The target, a cysteine proteinase inhibitor from Lotus japonicus: MADAPGGWVPVTNSIEIEILARFAVDEHNEKEKAALVLVRAIHAYSKVVAGVEYRVILEAKDGEKANYYEAEIFEGLDHIKKLVEFKLLGPIITDLEQFHATGGLDGFVLKNSSNDDNGMSLDYLARFAVDDHNKNKDNEQLVFVDVIVGYVYPSLFSSLYHILLHAKNMAGETKTYYTVIYVFASYFKQVIVFI

The starting design, a 91-residue minibinder: MNPEELIKILKKLDDLEIAEIIAEEVFFGKFLKLILKLKKKVAVVVKDDDLDIEEKIRKIRKIVKEAHEEFKELEEEMQKVLEELRRRKKQ

This is the structural model for those sequences.
């Protein structure tokens, strides 16, 4: 079940995800004279262009400190990989401590990304969940405001996203909501819960 | 049906592309069953008026984590079936 061309899909092969992550860290270290040590590859997405574009989520140590990174890799039709971008997603912030402590969750934390990502961005998924909630006319109708935080449990074909978001109610009050979304590849999404 | 039994049935089909489509449809049905199971378990927690929001979230996270393991197992079965069917195509 491949996504249509131009869409982002999860990379399904765990060995491939590891190879992509190792390539990204090695290339980053060479280009920036850094000394990151790959801790684990977390998840990867691919998109068919004139070649294949990958986005890899990984954990690597910078000295004693582990951080989360996003790498963009392009593989041309000649199968040569190039590291296009390697960026720090940021440390786990202290206001996320309650979120982690409430459930003993072992997924990874994503910061909100731009709206120009396809159906995998936290902003897009949060809007999808609010829209789904609003389809039931018996529910209090909400206007999406922003994402507070999200994290994902990825697997080979699917991901479970947990998102805390702000939305405005009919009284004009901005409140916090929690949603869980099951995503299979990039074309099937199901809101599990919205509270 | 276990993955080996499914592979045996699908190998009887002449059209390998149709065999892969059928396998994908079988597994998608299994994924939908797991999704419904998960939604039912979560709904019980949501409807429990004795739980405050933080306790509900904590219980839901645990239920979802357990479901994640079930999804991983089913995905490994799907991968095994599809890889075997695709290996046949290379003959």
């Amino acid at each position: 079940m491949a996504d249509a061309p131009g869409g982002w899909v999860p990379v399904t092969n765990s060995i491939e995800i590891e190879i992509l992550a190792r390539f990204a860290v090695d290339e980053h270290n060479e280009k920036e004279k850094a000394a990151l040590v790959l801790v684990r590859a977390i998840h990867a997405y691919s998109k068919v262009v004139a070649g294949v574009e990958y986005r890899v989520i990984l954990e690597a140590k910078d000295g004693e400190k582990a951080n989360y990174y996003e790498a963009e890799i392009f593989e041309g039709l000649d199968h040569i990989k190039k590291l296009v971008e390697f960026k720090l997603l940021g440390p786990i912030i202290t206001d996320l401590e309650q979120f982690h402590a409430t459930g003993g969750l072992d997924g990874f934390v994503l910061k909100n990304s731009s709206n120009d990502d396809n159906g995998m961005s936290l902003d897009y998924l949060a809007r999808f969940a609010v829209d789904d909630h609003n389809k039931n006319k018996d529910n209090e109708q909400l206007v999406f405001v922003d994402v507070i935080v999200g994290y994902v449990y990825p697997s080979l074909f699917s991901s479970l996203y947990h998102i805390l978001l702000h939305a405005k109610n009919m009284a004009g009050e901005t409140k916090t909501y929690y949603t869980v979304i099951y995503v299979f590849a990039s074309y099937f999404k199901q809101v599990i819960v919205f509270i | 049906m276990n993955p080996e039994e499914l592979i045996k049935i699908l190998k009887k089909l002449d059209d390998l592309e149709i065999a892969e489509i059928i396998a994908e449809e079988v597994f998608f049905g299994k994924f939908l069953k797991l999704i419904l199971k998960l939604k039912k378990k979560v709904a019980v927690v949501v409807k429990d008026d004795d739980l405050d929001i933080e306790e509900k979230i904590r219980k839901i996270r645990k239920i979802v984590k357990e479901a994640h393991e079930e999804f991983k197992e089913l995905e490994e079965e799907m991968q095994k079936v599809l890889e075997e069917l695709r290996r046949r195509k290379k003959q």

The site is mostly a set of target strands bearing aromatic and aliphatic side chains, including Y153, L160, Y178, Y182, F184, F188, I192, V193 and I195. Beside them lies a loop containing S155, L156 and F157. The binder meets this surface with its second and third helices. All structures and outcomes here come from modelling, and real binding may differ.

Each variant is compared with the reference, the best design so far, which is initially the starting design. Edits are always to the binder.

What does E69K, in the third helix, do? Predicted affinity is essentially unchanged. Neither glutamate nor lysine keeps a steady contact with the target, which probably explains why reversing the charge matters so little.

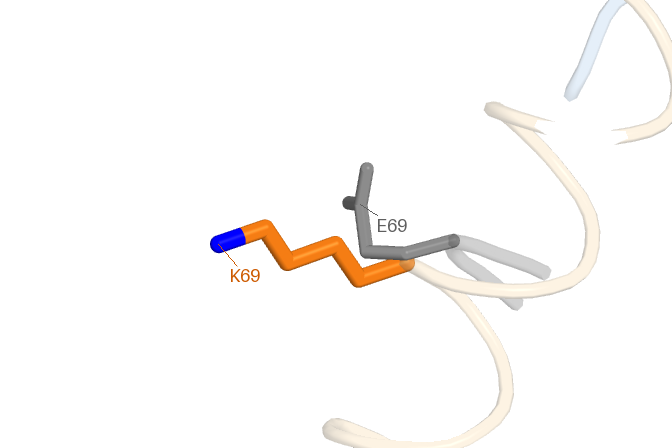
E69K has no target residue near enough to draw; in the close-ups, old side chains are gray, new ones orange and target residues blue. Only one of the repeated predictions is pictured each time, with dashes for its possible hydrogen bonds; the text follows the consensus of the predictions, so the two can differ.

How does M78R, further along that helix, fare? It scores far below the reference. Arginine rests against target F157 as methionine did, but the pose shifts and binder K65 loses its salt bridge to target D106, among other contacts. A charged group seems poorly suited to this hydrophobic spot.

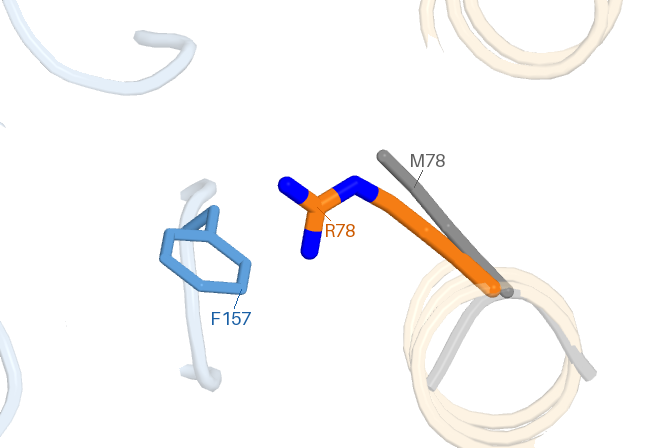
M78R beside target F157, with the old binder overlaid on the new pose.

What follows from F71T, also in the third helix? Predicted affinity is lower. Phenylalanine packs against target L160 and Y182, whereas threonine only grazes target S155 and S158. The small polar side chain probably cannot fill the space the ring occupied.

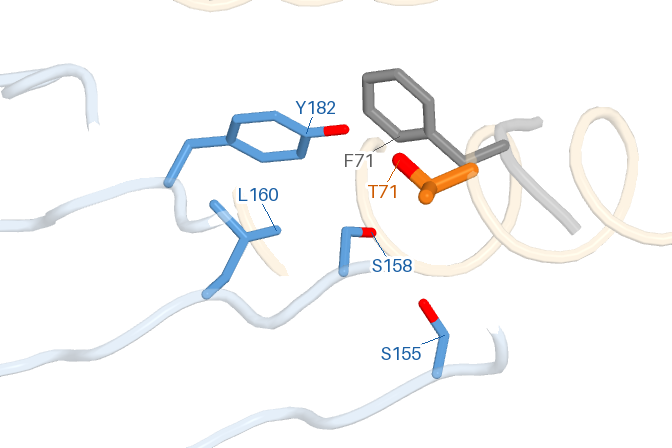
F71T with target S155, S158, L160 and Y182.

And threonine at another third-helix position, I60T? The variant scores level with the reference. Isoleucine touches target Y178 and V193, and threonine keeps only Y178. It shares isoleucine's branching at the beta carbon, which may preserve enough of the fit.

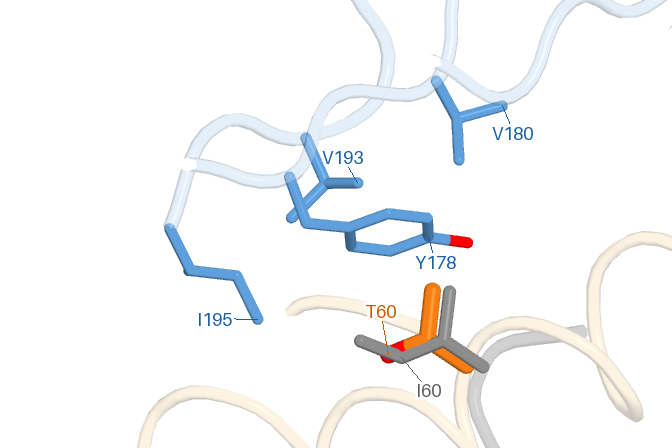
I60T with target Y178, V180, V193 and I195.

What happens with F28G, in the second helix? Predicted affinity is higher, and this variant becomes the reference. Phenylalanine lay against target M1 and F188, while glycine has no lasting contact. Binder H68 gains packing on target P154, although binder L32 leaves target F188 and the salt bridge to target D106 disappears. Removing the ring may let the helices settle differently, but the contacts offer no clear explanation.

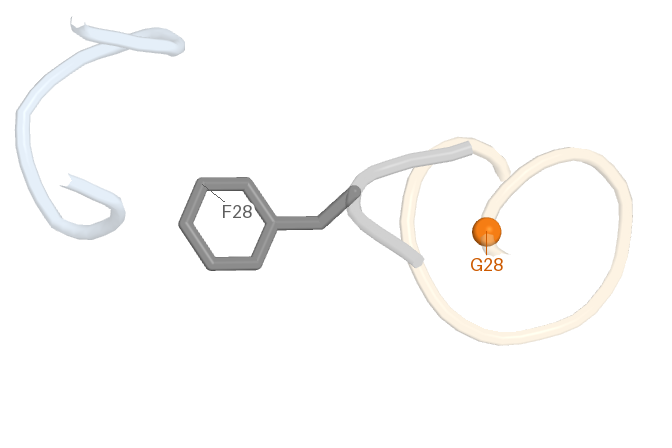
F28G, with the old binder overlaid on the new pose and no target residue near enough to draw.

How does I60L compare? It scores below the reference. Leucine keeps target V193 but trades Y178 for I195, and the pose moves. New hydrogen bonds form elsewhere, yet binder H68 loses its packing and backbone hydrogen bond with target P154. Since threonine was tolerated, beta branching or contact with Y178 may matter more here than hydrophobicity.

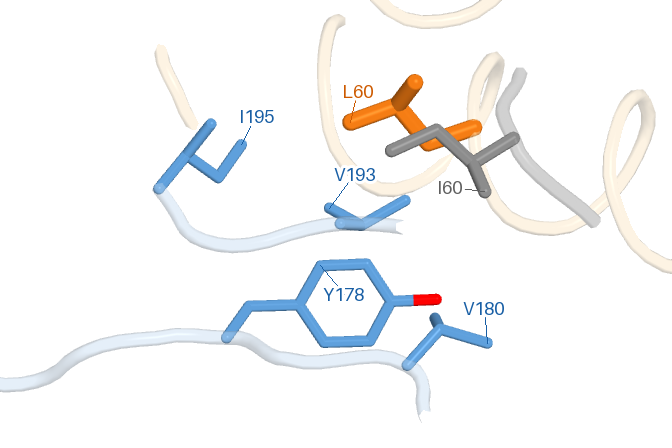
I60L with target Y178, V180, V193 and I195.

What is the effect of R61H, one residue along? Predicted affinity holds steady. In the reference, arginine leans on target H162. Histidine instead meets target Y151 and Y153 and hydrogen-bonds to the latter, apparently an even exchange. The reference keeps arginine.

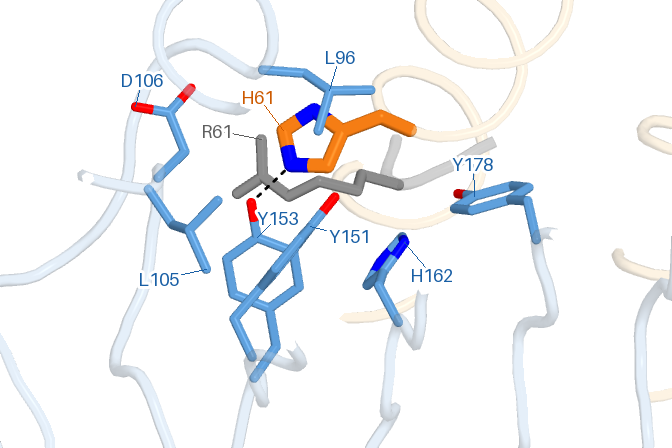
R61H among target residues including Y151, Y153 and H162.

Where does K39I, in the second helix, leave the design? Predicted affinity is far lower. Lysine lies against target I192, and its long carbon chain can pack while its charged tip reaches water. With isoleucine, the complex cannot be modelled with confidence, so the cause remains uncertain.

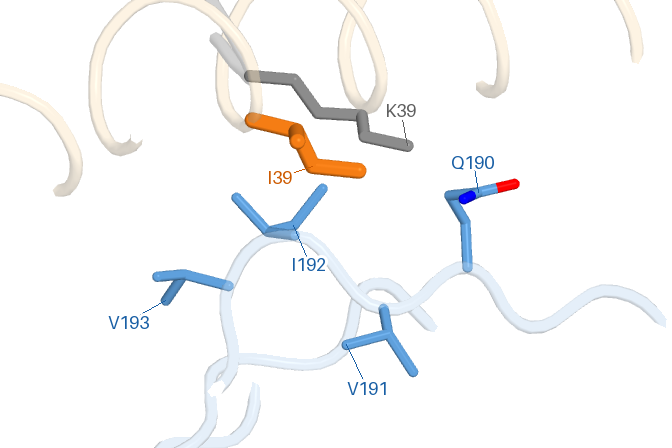
K39I overlaid on the earlier pose, with target Q190, V191, I192 and V193.

What does F71Y do? The variant scores far below the reference. Both rings pack against target Y182, but binder H68 loses its hold on target P154 and binder I60 leaves target Y178. The added hydroxyl may be hard to accommodate. Together with F71T, this suggests that the position needs a large, wholly nonpolar side chain.

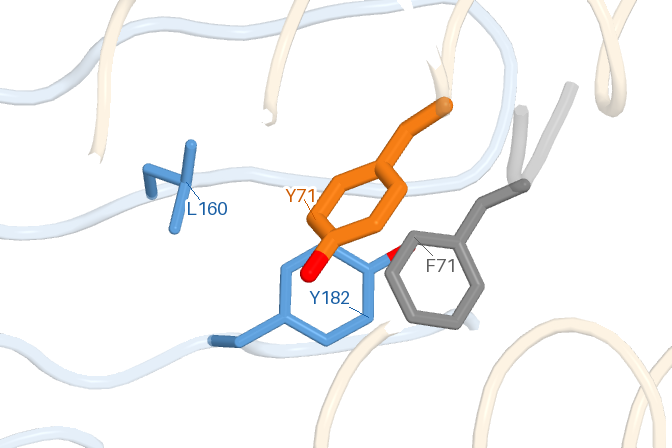
F71Y with target L160 and Y182.

How about L16V, in the second helix? Predicted affinity stays about the same. Neither side chain touches the target consistently. Binder R61 picks up packing and a hydrogen bond with target T102, to no evident benefit.

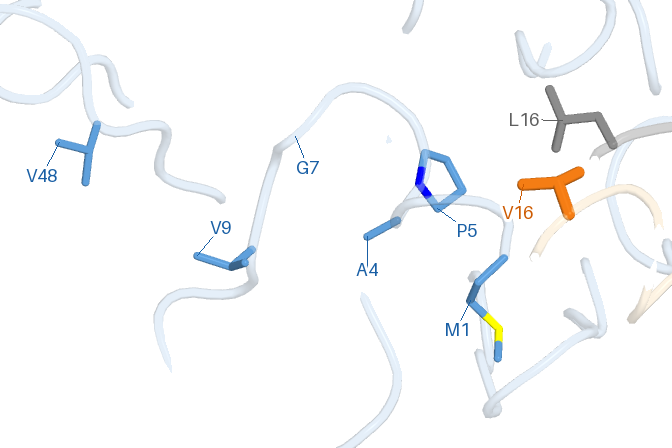
L16V with nearby target residues, including M1, A4, P5 and V9.

What comes of R58K, in the third helix? It scores on a par with the reference. Arginine touched target T102 in the starting design but has no stable partner in the reference, and lysine finds none either. The positive charge is also preserved.

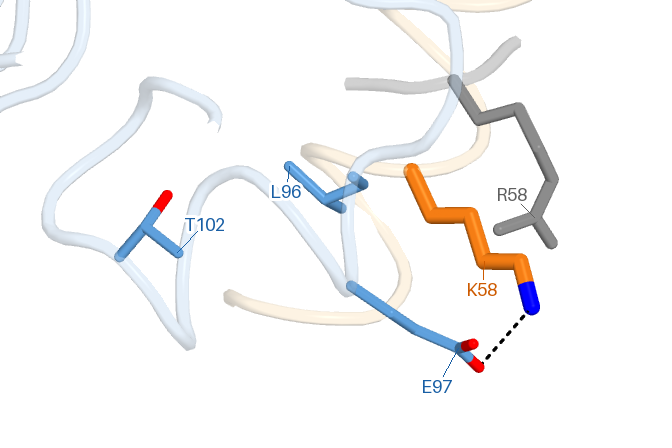
R58K with target L96, E97 and T102.

How does the second helix respond to V42A? There is no appreciable change in predicted affinity. Valine packs against target I192 and V193, while alanine merely brushes V193. That packing seems dispensable, perhaps because binder L38 and K39 also cover target I192.

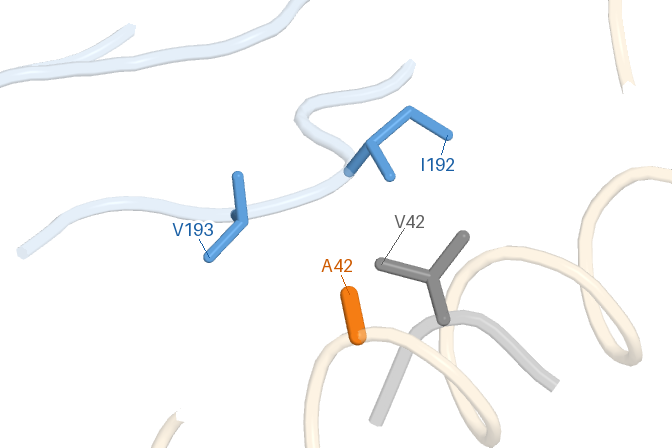
V42A with target I192 and V193.

What about K65I, in the third helix? Predicted affinity is lower. Lysine makes only glancing contact with target Y153, and isoleucine packs against it, so the contacts do not explain the decline. One possibility is that a positive charge suits the vicinity of target D106, although the reference lacks that salt bridge.

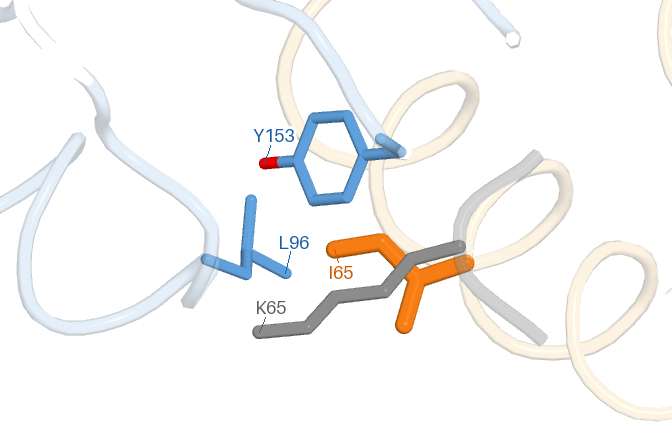
K65I with target L96 and Y153, the old binder overlaid on the new pose.

What does E75D change, where the third helix meets the target loop? This variant scores above the reference and replaces it, carrying F28G/E75D forward. Like glutamate, aspartate hydrogen-bonds to target S155 and S158 and to the backbone of L156 and F157. It adds a bond to the S158 backbone and packs on S158 in place of L156. Binder F71 also gains contact with target S158. The shorter side chain plausibly seats its carboxylate more snugly among the loop's hydrogen-bond donors.

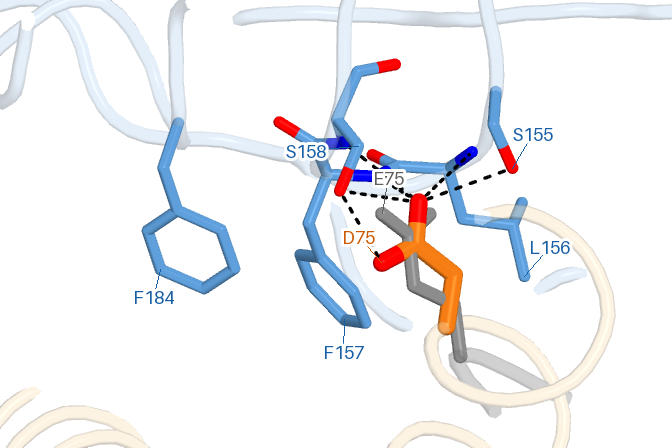
E75D with target S155, L156, F157, S158 and F184, the old binder overlaid on the new pose.

How does Q79V, one helical turn away, perform? Predicted affinity is lower. Valine touches target L156 and F157 just as glutamine does, but binder D75 loses its hydrogen bond to the target L156 backbone. The branched side chain may disturb how the loop sits against the helix.

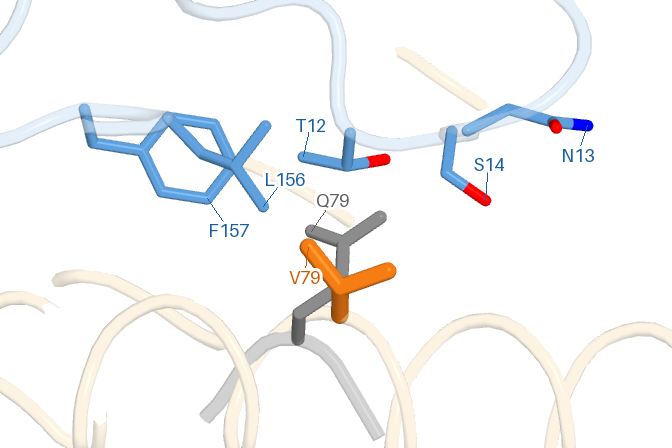
Q79V with target residues including L156 and F157.

What results from I35H, in the second helix? It scores far below the reference. Isoleucine packs against target Y182 and F188. Histidine keeps Y182 but exchanges F188 for Q190, with which it forms a hydrogen bond. The pose shifts, and binder H68 separates from target P154 and S155. The new bond apparently cannot make up for the lost nonpolar fit.

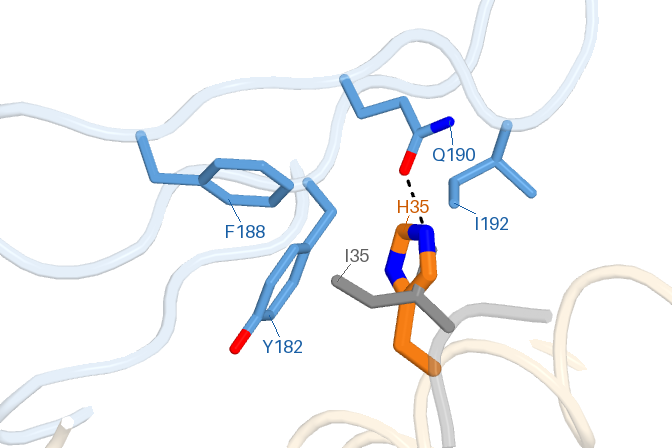
I35H with target Y182, F188, Q190 and I192.

And F31Y, in the same helix? Predicted affinity is about equal to that of the reference, which stays in place. Either ring lies against target F184. The pose changes, with binder M1, I9 and I22 gaining contacts while binder A23, H68 and M78 lose some, and these seem to balance. Unlike position 71, this one tolerates a hydroxyl.

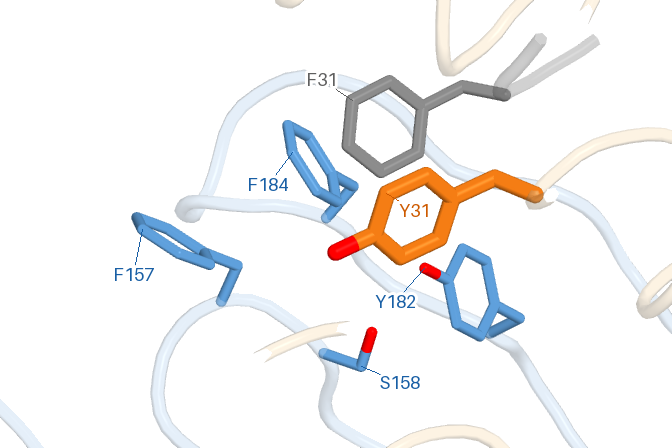
F31Y with target F157, S158, Y182 and F184.

The best design overall is F28G/E75D, with a confidently modelled interface and higher predicted affinity than the start: MNPEELIKILKKLDDLEIAEIIAEEVFGGKFLKLILKLKKKVAVVVKDDDLDIEEKIRKIRKIVKEAHEEFKELDEEMQKVLEELRRRKKQ

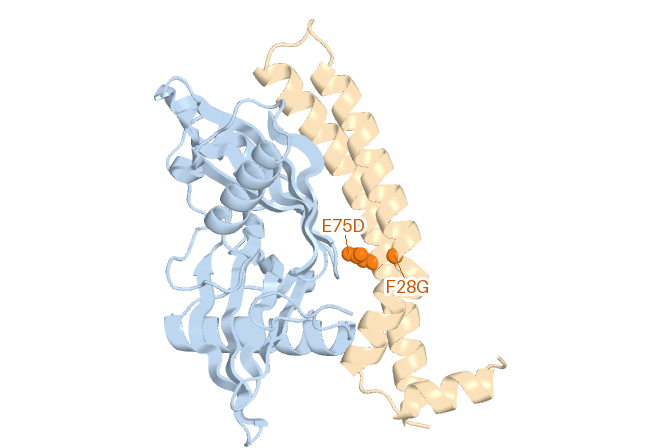
The final complex, with the target pale blue, the binder pale orange and the changed side chains as orange spheres.

For this target, the predictions favor nonpolar packing on the strands combined with close hydrogen bonding to the loop. On the binder, that means I35 against target Y182 and F188, F71 against target L160 and Y182, and M78 against target F157. Position 60 suits a beta-branched side chain that reaches target Y178, and position 31 accepts either phenylalanine or tyrosine. At the loop, aspartate is preferred to glutamate at binder position 75, with Q79 alongside. Binder H68 was never edited, but several lower-scoring variants lose its contact with target P154, so that contact looks worth preserving.

The predictions also favor glycine over phenylalanine at binder position 28, and lysine over isoleucine at 39 and 65. They are indifferent to the edits tried at 16, 42, 58, 61 and 69. They argue against polar or charged groups at 35, 71 and 78, leucine at 60 and valine at 79, even where such an edit adds a contact.